Substitutions in a Minibinder Against a DUF4142 Protein

The target was a DUF4142 domain-containing protein from Lishizhenia.

Target sequence: MKQIFFAVLTLGITLVSCKDQEIEKHLSTLDELETSVDEISARMDAIKDDSNGIMIAIVRNDLTNIQKHYTGPDTTNIALGTMLTNYKSVRKIIAGAAKNKQKIDKAIPEEREQLSKLRHDIAEGVNDREAYGQFVLTEKTNVAQLDTMSLLYERSINKSRNLYYTLKPKVDSLISTLEF

Starting binder sequence: MDDDDDDDDDDDDDDDEEDKKLIIKLIELLEPQIKQMFEYPDTNTDYAKQNLKRLGFYVEIIIKMLKEMNSN

The two are predicted to dock like this:
């Protein structure tokens, strides 16, 4: 009798605790996702991309000067052609990344709004409780995609900047040999 | 044979591998996103439309990055 009573009481406490813990787990996951979105936003804000317009203009002007004034042999300088092709790609990378940045920056506040709405719905008991897990999983996927895209943007900007700073002295040296 | 293996990593190769890892991660995230869209009861809601637009965006980026890798 006493052992059965303690077993039933223990089971009852465990079942109530599991239901509360499930809601608490969902809300805790939403806290983590909101923190992740804040971190993604901070990553986007910290990326040094404000000089990209100037960098593109310099690259374009340098390539124009070389095109107008270079008189060296065209058939024996593959290394020069490769360098200039890589220098041209600085502009291509920045332009592609800029389109992605616009989409990421737009998606950040949209994801915050979705997370806020889902938190409110869970707190007010809106919708079936069985659906909360699926909605939380959907937002977890959305935040993971946004995080991955922001990392790819950061790497694209870093790659174009590294390429520019690696090639700019070599391009300057070539231009210094040109007769205007 | 004297094996002077240089354990220093090549920076250029490491950059390409990290980009590849991130692209693979985007591709792997497409599967659960697509599955979640089919489990929604109404694909015409504003929420479903936003998720479909995000799917289109991610596919566009993956295709662009794959084309850039093939052109090199």
């Amino acid at each position: 009798m006493k052992q059965i009573f303690f077993a039933v009481l223990t089971l009852g406490i465990t079942l109530v605790s599991c239901k509360d813990q499930e809601i608490e787990k969902h809300l805790s996951t939403l806290d983590e996702l909101e923190t992740s979105v804040d971190e993604i936003s901070a990553r986007m804000d910290a990326i040094k991309d404000d000089s990209n317009g100037i960098m593109i203009a310099i690259v374009r002007n340098d390539l124009t000067n070389i095109q107008k004034h270079y008189t060296g042999p065209d058939t024996t300088n593959i290394a020069l052609g490769t360098m200039l092709t890589n220098y041209k790609s600085v502009r291509k990378i920045i332009a592609g990344a800029a389109k992605n940045k616009q989409k990421i920056d737009k998606a950040i506040p949209e994801e915050r709004e979705q997370l806020s709405k889902l938190r409110h719905d869970i707190a007010e008991g809106v919708n079936d409780r069985e659906a909360y897990g699926q909605f939380v999983l959907t937002e977890k996927t959305n935040v993971a995609q946004l995080d991955t895209m922001s990392l790819l943007y950061e790497r694209s900007i870093n790659k174009s900047r590294n390429l520019y700073y690696t090639l700019k002295p070599k391009v300057d040296s070539l231009i210094s040999t040109l007769e205007f | 044979m004297d094996d002077d293996d240089d354990d220093d990593d090549d920076d250029d190769d490491d950059d390409d591998e990290e980009d590849k890892k991130l692209i693979i991660k985007l591709i792997e995230l497409l599967e659960p996103q697509i599955k979640q869209m089919f489990e929604y009861p109404d694909t015409n809601t504003d929420y479903a439309k936003q998720n479909l637009k995000r799917l289109g965006f991610y596919v566009e980026i993956i295709i662009k990055m794959l084309k850039e890798m093939n052109s090199n």

All structures and effects described here came from computation, and none was measured in an experiment.

1. The first mutant had phenylalanine in place of Leu29, which lay in the binder's first helix against the target's Ala144 and Gln145. Predicted affinity fell sharply. The binder could no longer be placed on the target with confidence, perhaps because a rigid ring did not fit the space that leucine had filled.

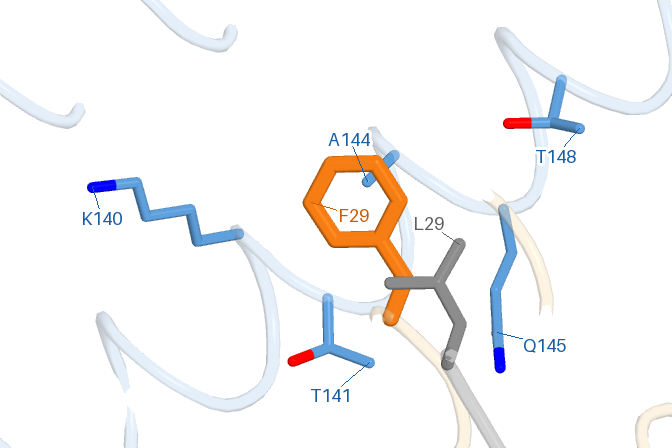
Phenylalanine in place of Leu29, laid onto the earlier complex near Ala144 and Gln145, with the old side chain gray, the new one orange and target residues blue. Only one of the repeated predictions is pictured each time, with dashes for its possible hydrogen bonds; a bond that most other predictions lack is treated as absent in the text.

2. Next came phenylalanine in place of Leu22 and leucine in place of Ile61. Leu22 touched the target's Thr148, Leu151 and Leu152, while Ile61, in the second helix, touched Asn100 and Met149. The result was a large fall in predicted affinity, with no reliable binding arrangement. Crowding by the ring was plausible, but either substitution could have been responsible.

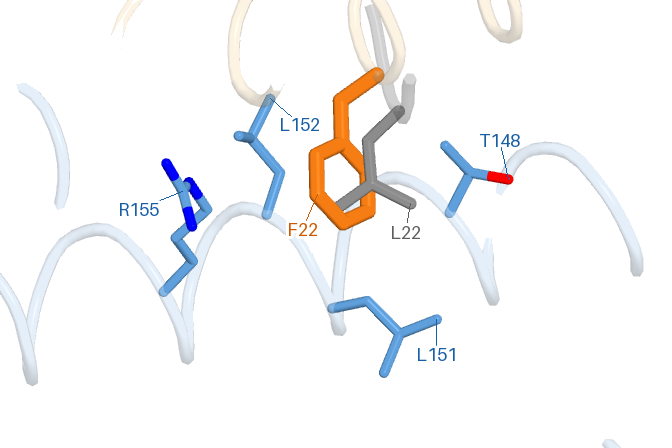
Phenylalanine in place of Leu22, beside the target's Thr148, Leu151 and Leu152.

3. This mutant put asparagine in place of Asp19, which formed salt bridges to the target's Arg155 and Lys159, and threonine in place of Ile61, the neighbor of Asn100 and Met149. Predicted affinity held about level, and the starting design remained the running best. Asn19 hydrogen-bonded to Arg155, and Thr61 still reached Met149. Either both substitutions were tolerated or their effects cancelled.

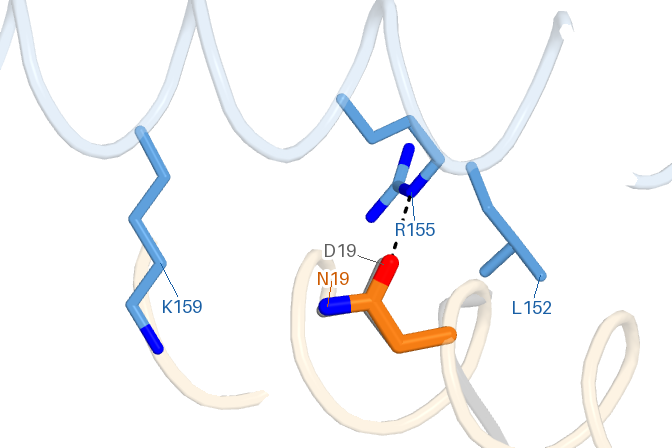
Asparagine in place of Asp19, with the target's Arg155 and Lys159.

4. Serine went in place of Glu28, which had no lasting contact with the target, and phenylalanine in place of Met65, which rested on the target's Leu152. Predicted affinity rose, and this mutant became the running best. Neither new side chain touched the target consistently, so their contacts did not explain the gain.

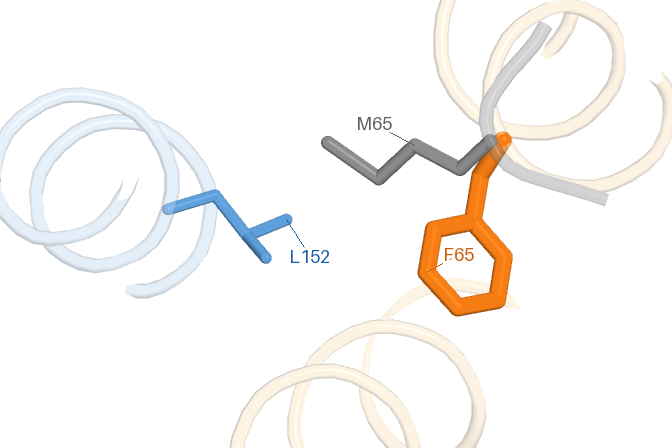
Phenylalanine in place of Met65, shown with the target's Leu152.

5. The second helix then received tyrosine in place of Phe57 and serine in place of Glu60. Phe57 lay against the target's Lys103 and Met149, and Glu60 formed a salt bridge with that lysine. Predicted affinity fell. Tyr57 kept Lys103 but lost Met149, and Ser60 offered only a hydrogen bond. The cost may have come from reduced nonpolar contact, the missing charge or both.

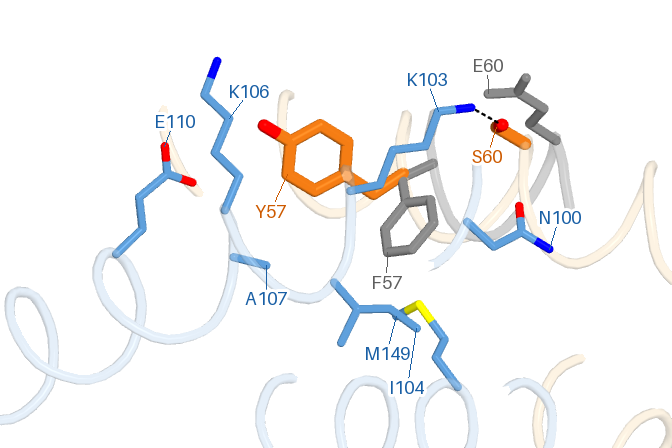
Tyrosine in place of Phe57 and serine in place of Glu60, near the target's Lys103 and Met149.

6. Valine was tried alone in place of Ile61, which touched the target's Asn100 and Met149. Predicted affinity rose sharply, giving a new running best. Val61 kept only Met149, but the binder's Arg54 gained a salt bridge to Glu110 and a hydrogen bond to the backbone of Ala107. Removing one carbon probably let the second helix settle better while keeping this position nonpolar.

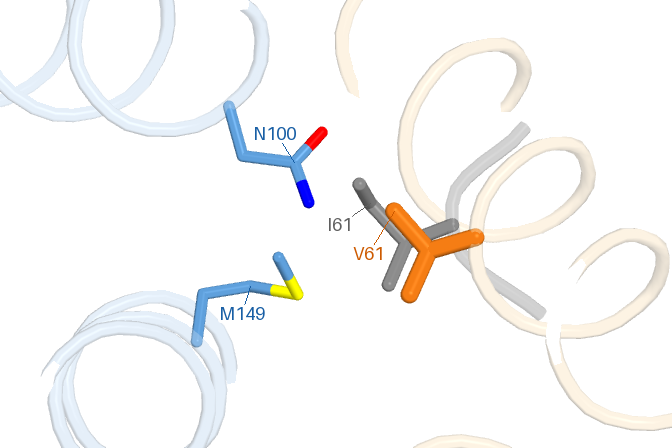
Valine in place of Ile61, with the target's Asn100 and Met149.

7. This mutant combined methionine in place of Gln36 with tyrosine in place of Phe57. Gln36 touched the target's Leu137 and hydrogen-bonded to Thr138 and Thr141, while Phe57 now sat among Asn100, Lys103, Ile104 and Met149. There was a fall in predicted affinity. Met36 touched Gln134 and Thr138 without hydrogen bonds, and Tyr57 bonded to the backbone of Asn100 but lost Ile104. Both mutants with Tyr57 had fared worse, although neither isolated it.

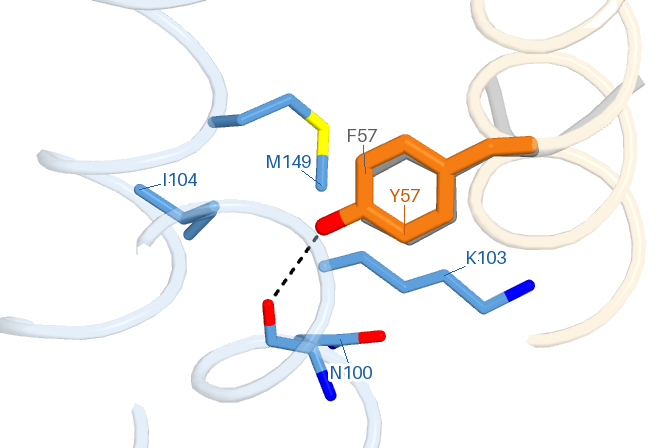
Tyrosine in place of Phe57, among the target's Asn100, Lys103, Ile104 and Met149.

8. Leucine in place of Phe57 was paired with isoleucine in place of Val61. The ring had contacted the target's Asn100, Lys103, Ile104 and Met149, and the valine only Met149. Predicted affinity fell steeply. Leu57 reached only Lys103, and although Ile61 touched Asn100, Lys103 and Met149, the binder's Arg54 lost its links to Ala107 and Glu110. Undoing the valine substitution probably accounted for some of the loss.

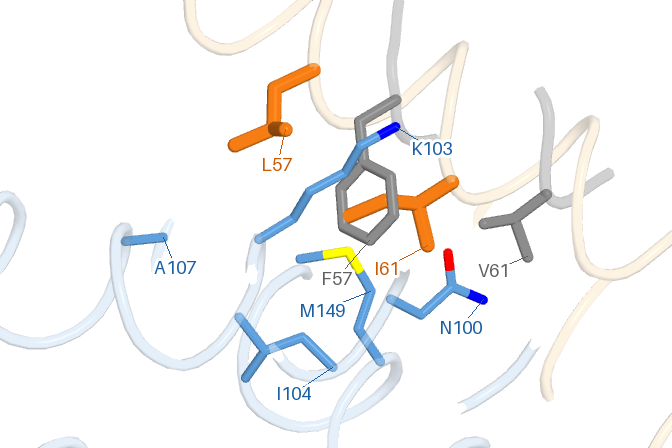
Leucine in place of Phe57 and isoleucine in place of Val61, near the target's Asn100, Lys103 and Met149.

9. Serine in place of Phe57 was the only substitution here, removing the ring from the same patch of the target. Again the fall in predicted affinity was large. Ser57 touched Lys103 alone, giving up Asn100, Ile104 and Met149. Together with the tyrosine and leucine mutants, this suggested that the patch suited a large, wholly nonpolar ring.

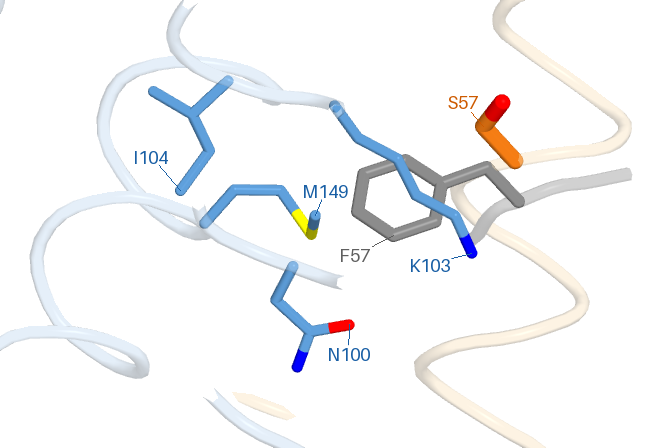
Serine in place of Phe57, with the target's Asn100, Lys103, Ile104 and Met149.

10. Asparagine went in place of Tyr40, a loop residue touching the target's Gln134, and histidine in place of Gln50, which touched Glu110. Predicted affinity fell. Asn40 lay against Phe135 and His50 against Glu110 and Gln114, while the binder's Arg54 lost its salt bridge to Glu110. That loss, or the smaller loop side chain, may have been the cause.

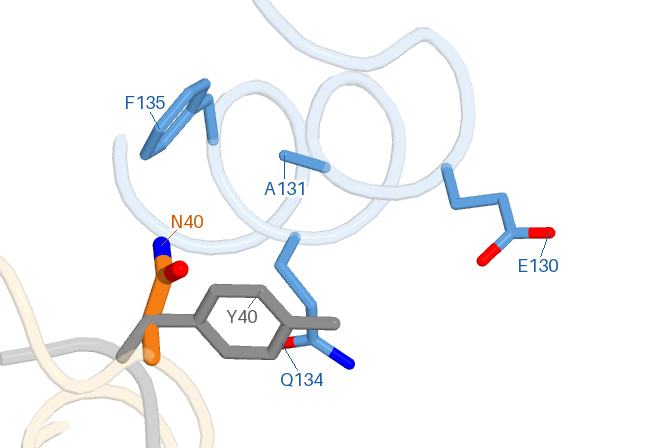
Asparagine in place of Tyr40, near the target's Gln134 and Phe135.

11. The next mutant had isoleucine in place of Glu18, which leaned on the target's Arg155. Predicted affinity was essentially unchanged, and the running best stayed. Ile18 leaned on the same arginine, suggesting that this contact did not depend on a negative charge.

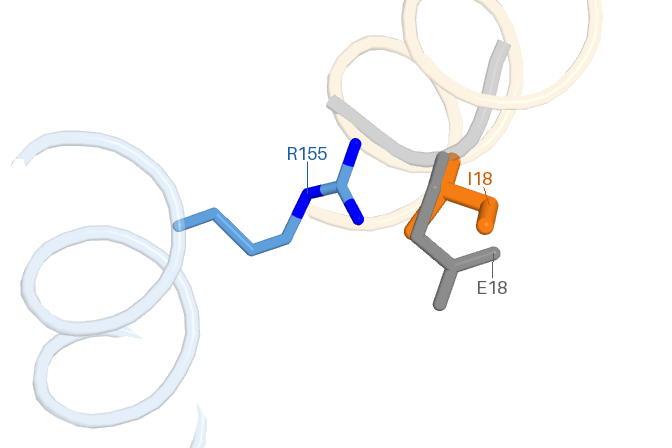
Isoleucine in place of Glu18, beside the target's Arg155.

12. Alanine went in place of Ile34, which made no consistent target contact, and asparagine in place of Tyr58, which lay against the target's Gln145 and Met149. Predicted affinity rose, making this the running best. The binder shifted, Asn58 hydrogen-bonded to Asn142 and made a backbone hydrogen bond with Gln145, and the binder's Pro41 met Ala131 and Gln134. A small amide may have suited these polar neighbors, though Ala34, still without contacts, could have contributed indirectly.

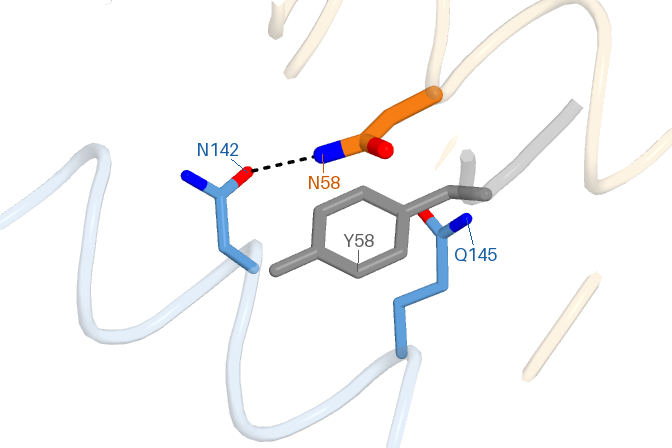
Asparagine in place of Tyr58 near the target's Asn142 and Gln145, with the old binder laid onto the new arrangement.

13. This mutant had glutamine in place of Tyr47 and isoleucine in place of Phe65. Tyr47 lay against the target's Gln114, Lys117, Leu118 and Phe135 and hydrogen-bonded to Glu139, while Phe65 had by now settled among Asn100, Ile104, Met149 and Leu152. Predicted affinity fell a long way. The binder moved, with Gln47 only grazing Phe135 and Ile65 keeping just Leu152. Both rings had probably supplied useful packing, but their shares could not be separated.

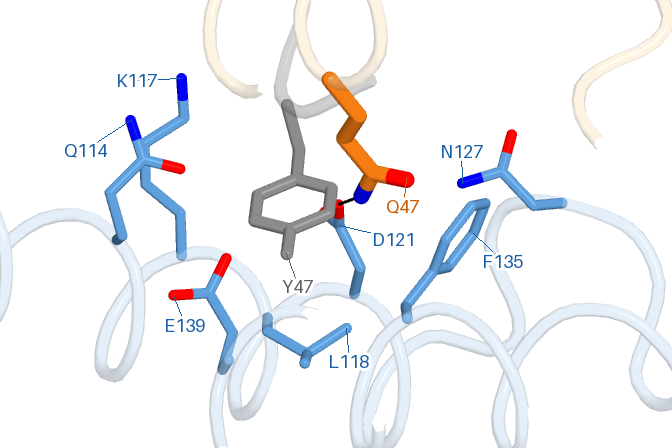
Glutamine in place of Tyr47, near the target's Gln114, Leu118, Phe135 and Glu139.

14. Glutamine in place of Asp15 was combined with isoleucine in place of Glu18. Both old residues contacted the target's Arg155, Asp15 through a salt bridge and a backbone hydrogen bond. Predicted affinity hardly moved, so the running best was retained. The binder shifted, but Gln15 kept the backbone bond and Ile18 still touched the arginine. The salt bridge appeared dispensable, or new hydrogen bonds from the second helix made up for it.

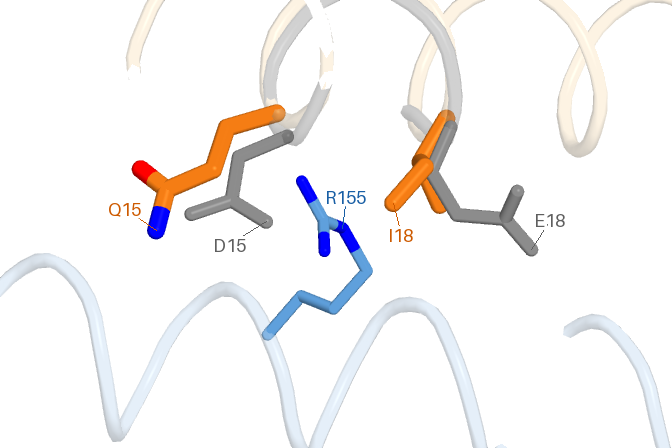
Glutamine in place of Asp15 and isoleucine in place of Glu18, with the target's Arg155.

15. Histidine went in place of Tyr47, with its broad contacts and hydrogen bond to the target's Glu139, and glutamine in place of Glu68, which touched Gly96 and Asn100 and formed a salt bridge with Lys99. A steep fall in predicted affinity followed. In a shifted complex, His47 merely brushed Gln114 and Glu139, and Gln68 hydrogen-bonded to Ser156 and the backbone of Ile93. The smaller ring probably could not fill the tyrosine's site, though the lost salt bridge may also have mattered.

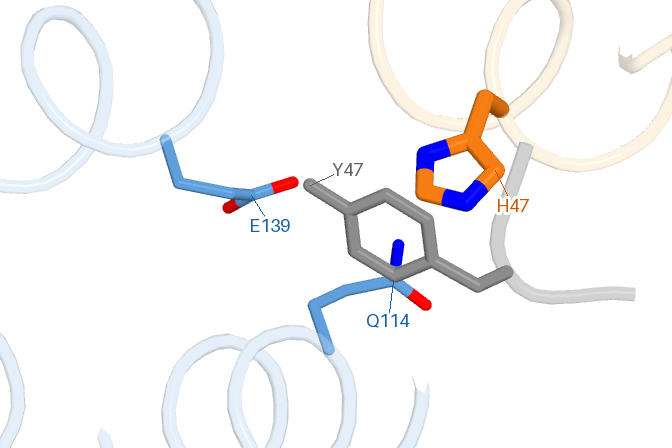
Histidine in place of Tyr47 near the target's Gln114 and Glu139, with the old binder laid onto the new arrangement.

16. The first helix received arginine in place of Glu18, next to the target's Arg155, and phenylalanine in place of Lys25, next to Thr148. Predicted affinity fell sharply, and no dependable complex emerged. Since isoleucine had been tolerated at position 18, repulsion between the arginines or crowding by Phe25 seemed likelier than the loss of the acid itself.

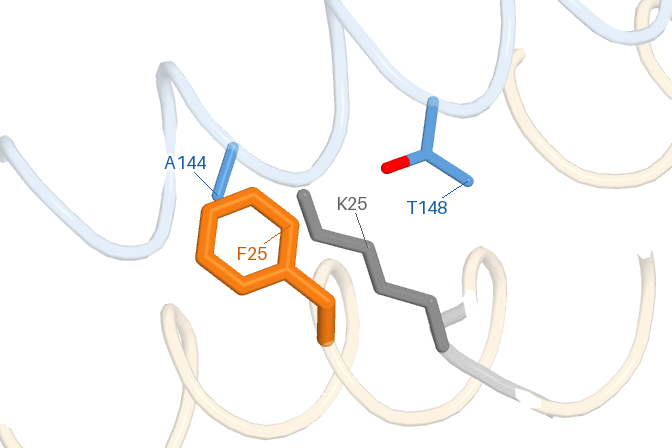
Phenylalanine in place of Lys25, laid onto the earlier complex beside the target's Ala144 and Thr148.

17. Arginine went in place of Asp19, the salt-bridge partner of the target's Arg155 and Lys159. Predicted affinity fell heavily. Arg19 touched Leu152, Arg155 and Lys159, bringing its positive charge close to the lysine's, and the binder shifted, losing the backbone bond between its Asp15 and Arg155. Neutral asparagine had been tolerated here in a double mutant, so repulsion was the likely problem.

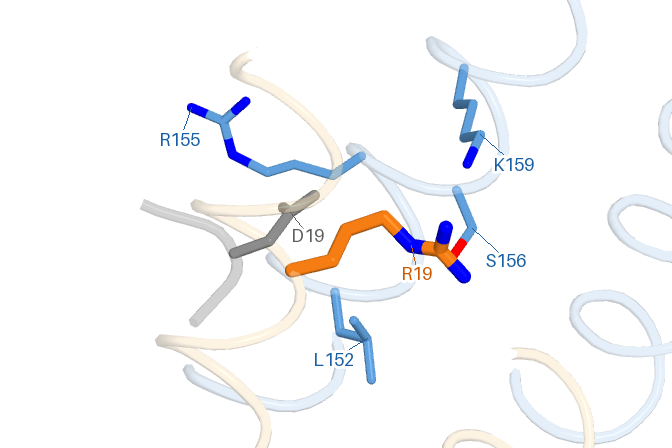
Arginine in place of Asp19, with the target's Leu152, Arg155 and Lys159.

The best design overall was mutant 12, whose predicted affinity was far above that of the start and whose modelled interface was confident. It carried serine in place of Glu28, alanine in place of Ile34, asparagine in place of Tyr58, valine in place of Ile61 and phenylalanine in place of Met65.

Final binder sequence: MDDDDDDDDDDDDDDDEEDKKLIIKLISLLEPQAKQMFEYPDTNTDYAKQNLKRLGFNVEVIIKFLKEMNSN

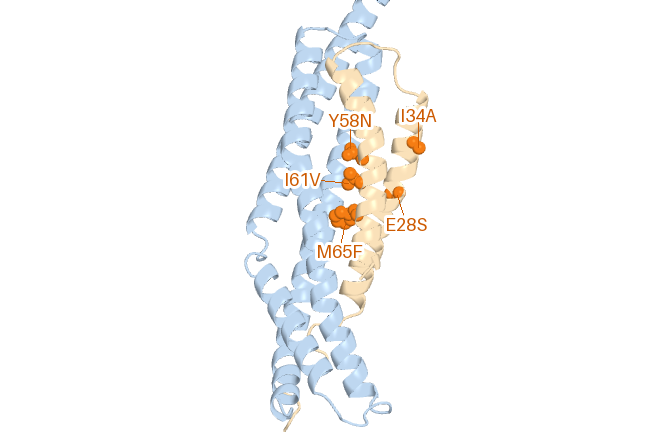
The final complex, with the target pale blue, the binder pale orange and the side chains that differ from the start as orange spheres.

For this target, the predictions favored leucines at binder positions 22, 26 and 29, lying along the target helix from Thr141 to Leu152, although position 26 was never varied. On the second helix they favored Tyr47, bonded to Glu139, phenylalanines at 57 and 65, and a compact valine at 61 against Met149. The case for Phe57 came from before the binder shifted, as it made no steady contact in the final complex, and Tyr47 and Phe65 were tested only in double mutants.

The favored polar contacts included the binder's Asn58 with the target's Asn142, Gln36 with Thr141, Arg54 with Glu111 and Glu139, and Glu68 with Lys99. Near the target's Arg155 and Lys159, acidic or neutral side chains were acceptable at positions 15, 18 and 19. The predictions argued against positive charge facing that basic patch, against phenylalanine at position 29 and possibly 22 and 25, and against shrinking the rings at 47, 57 and 65.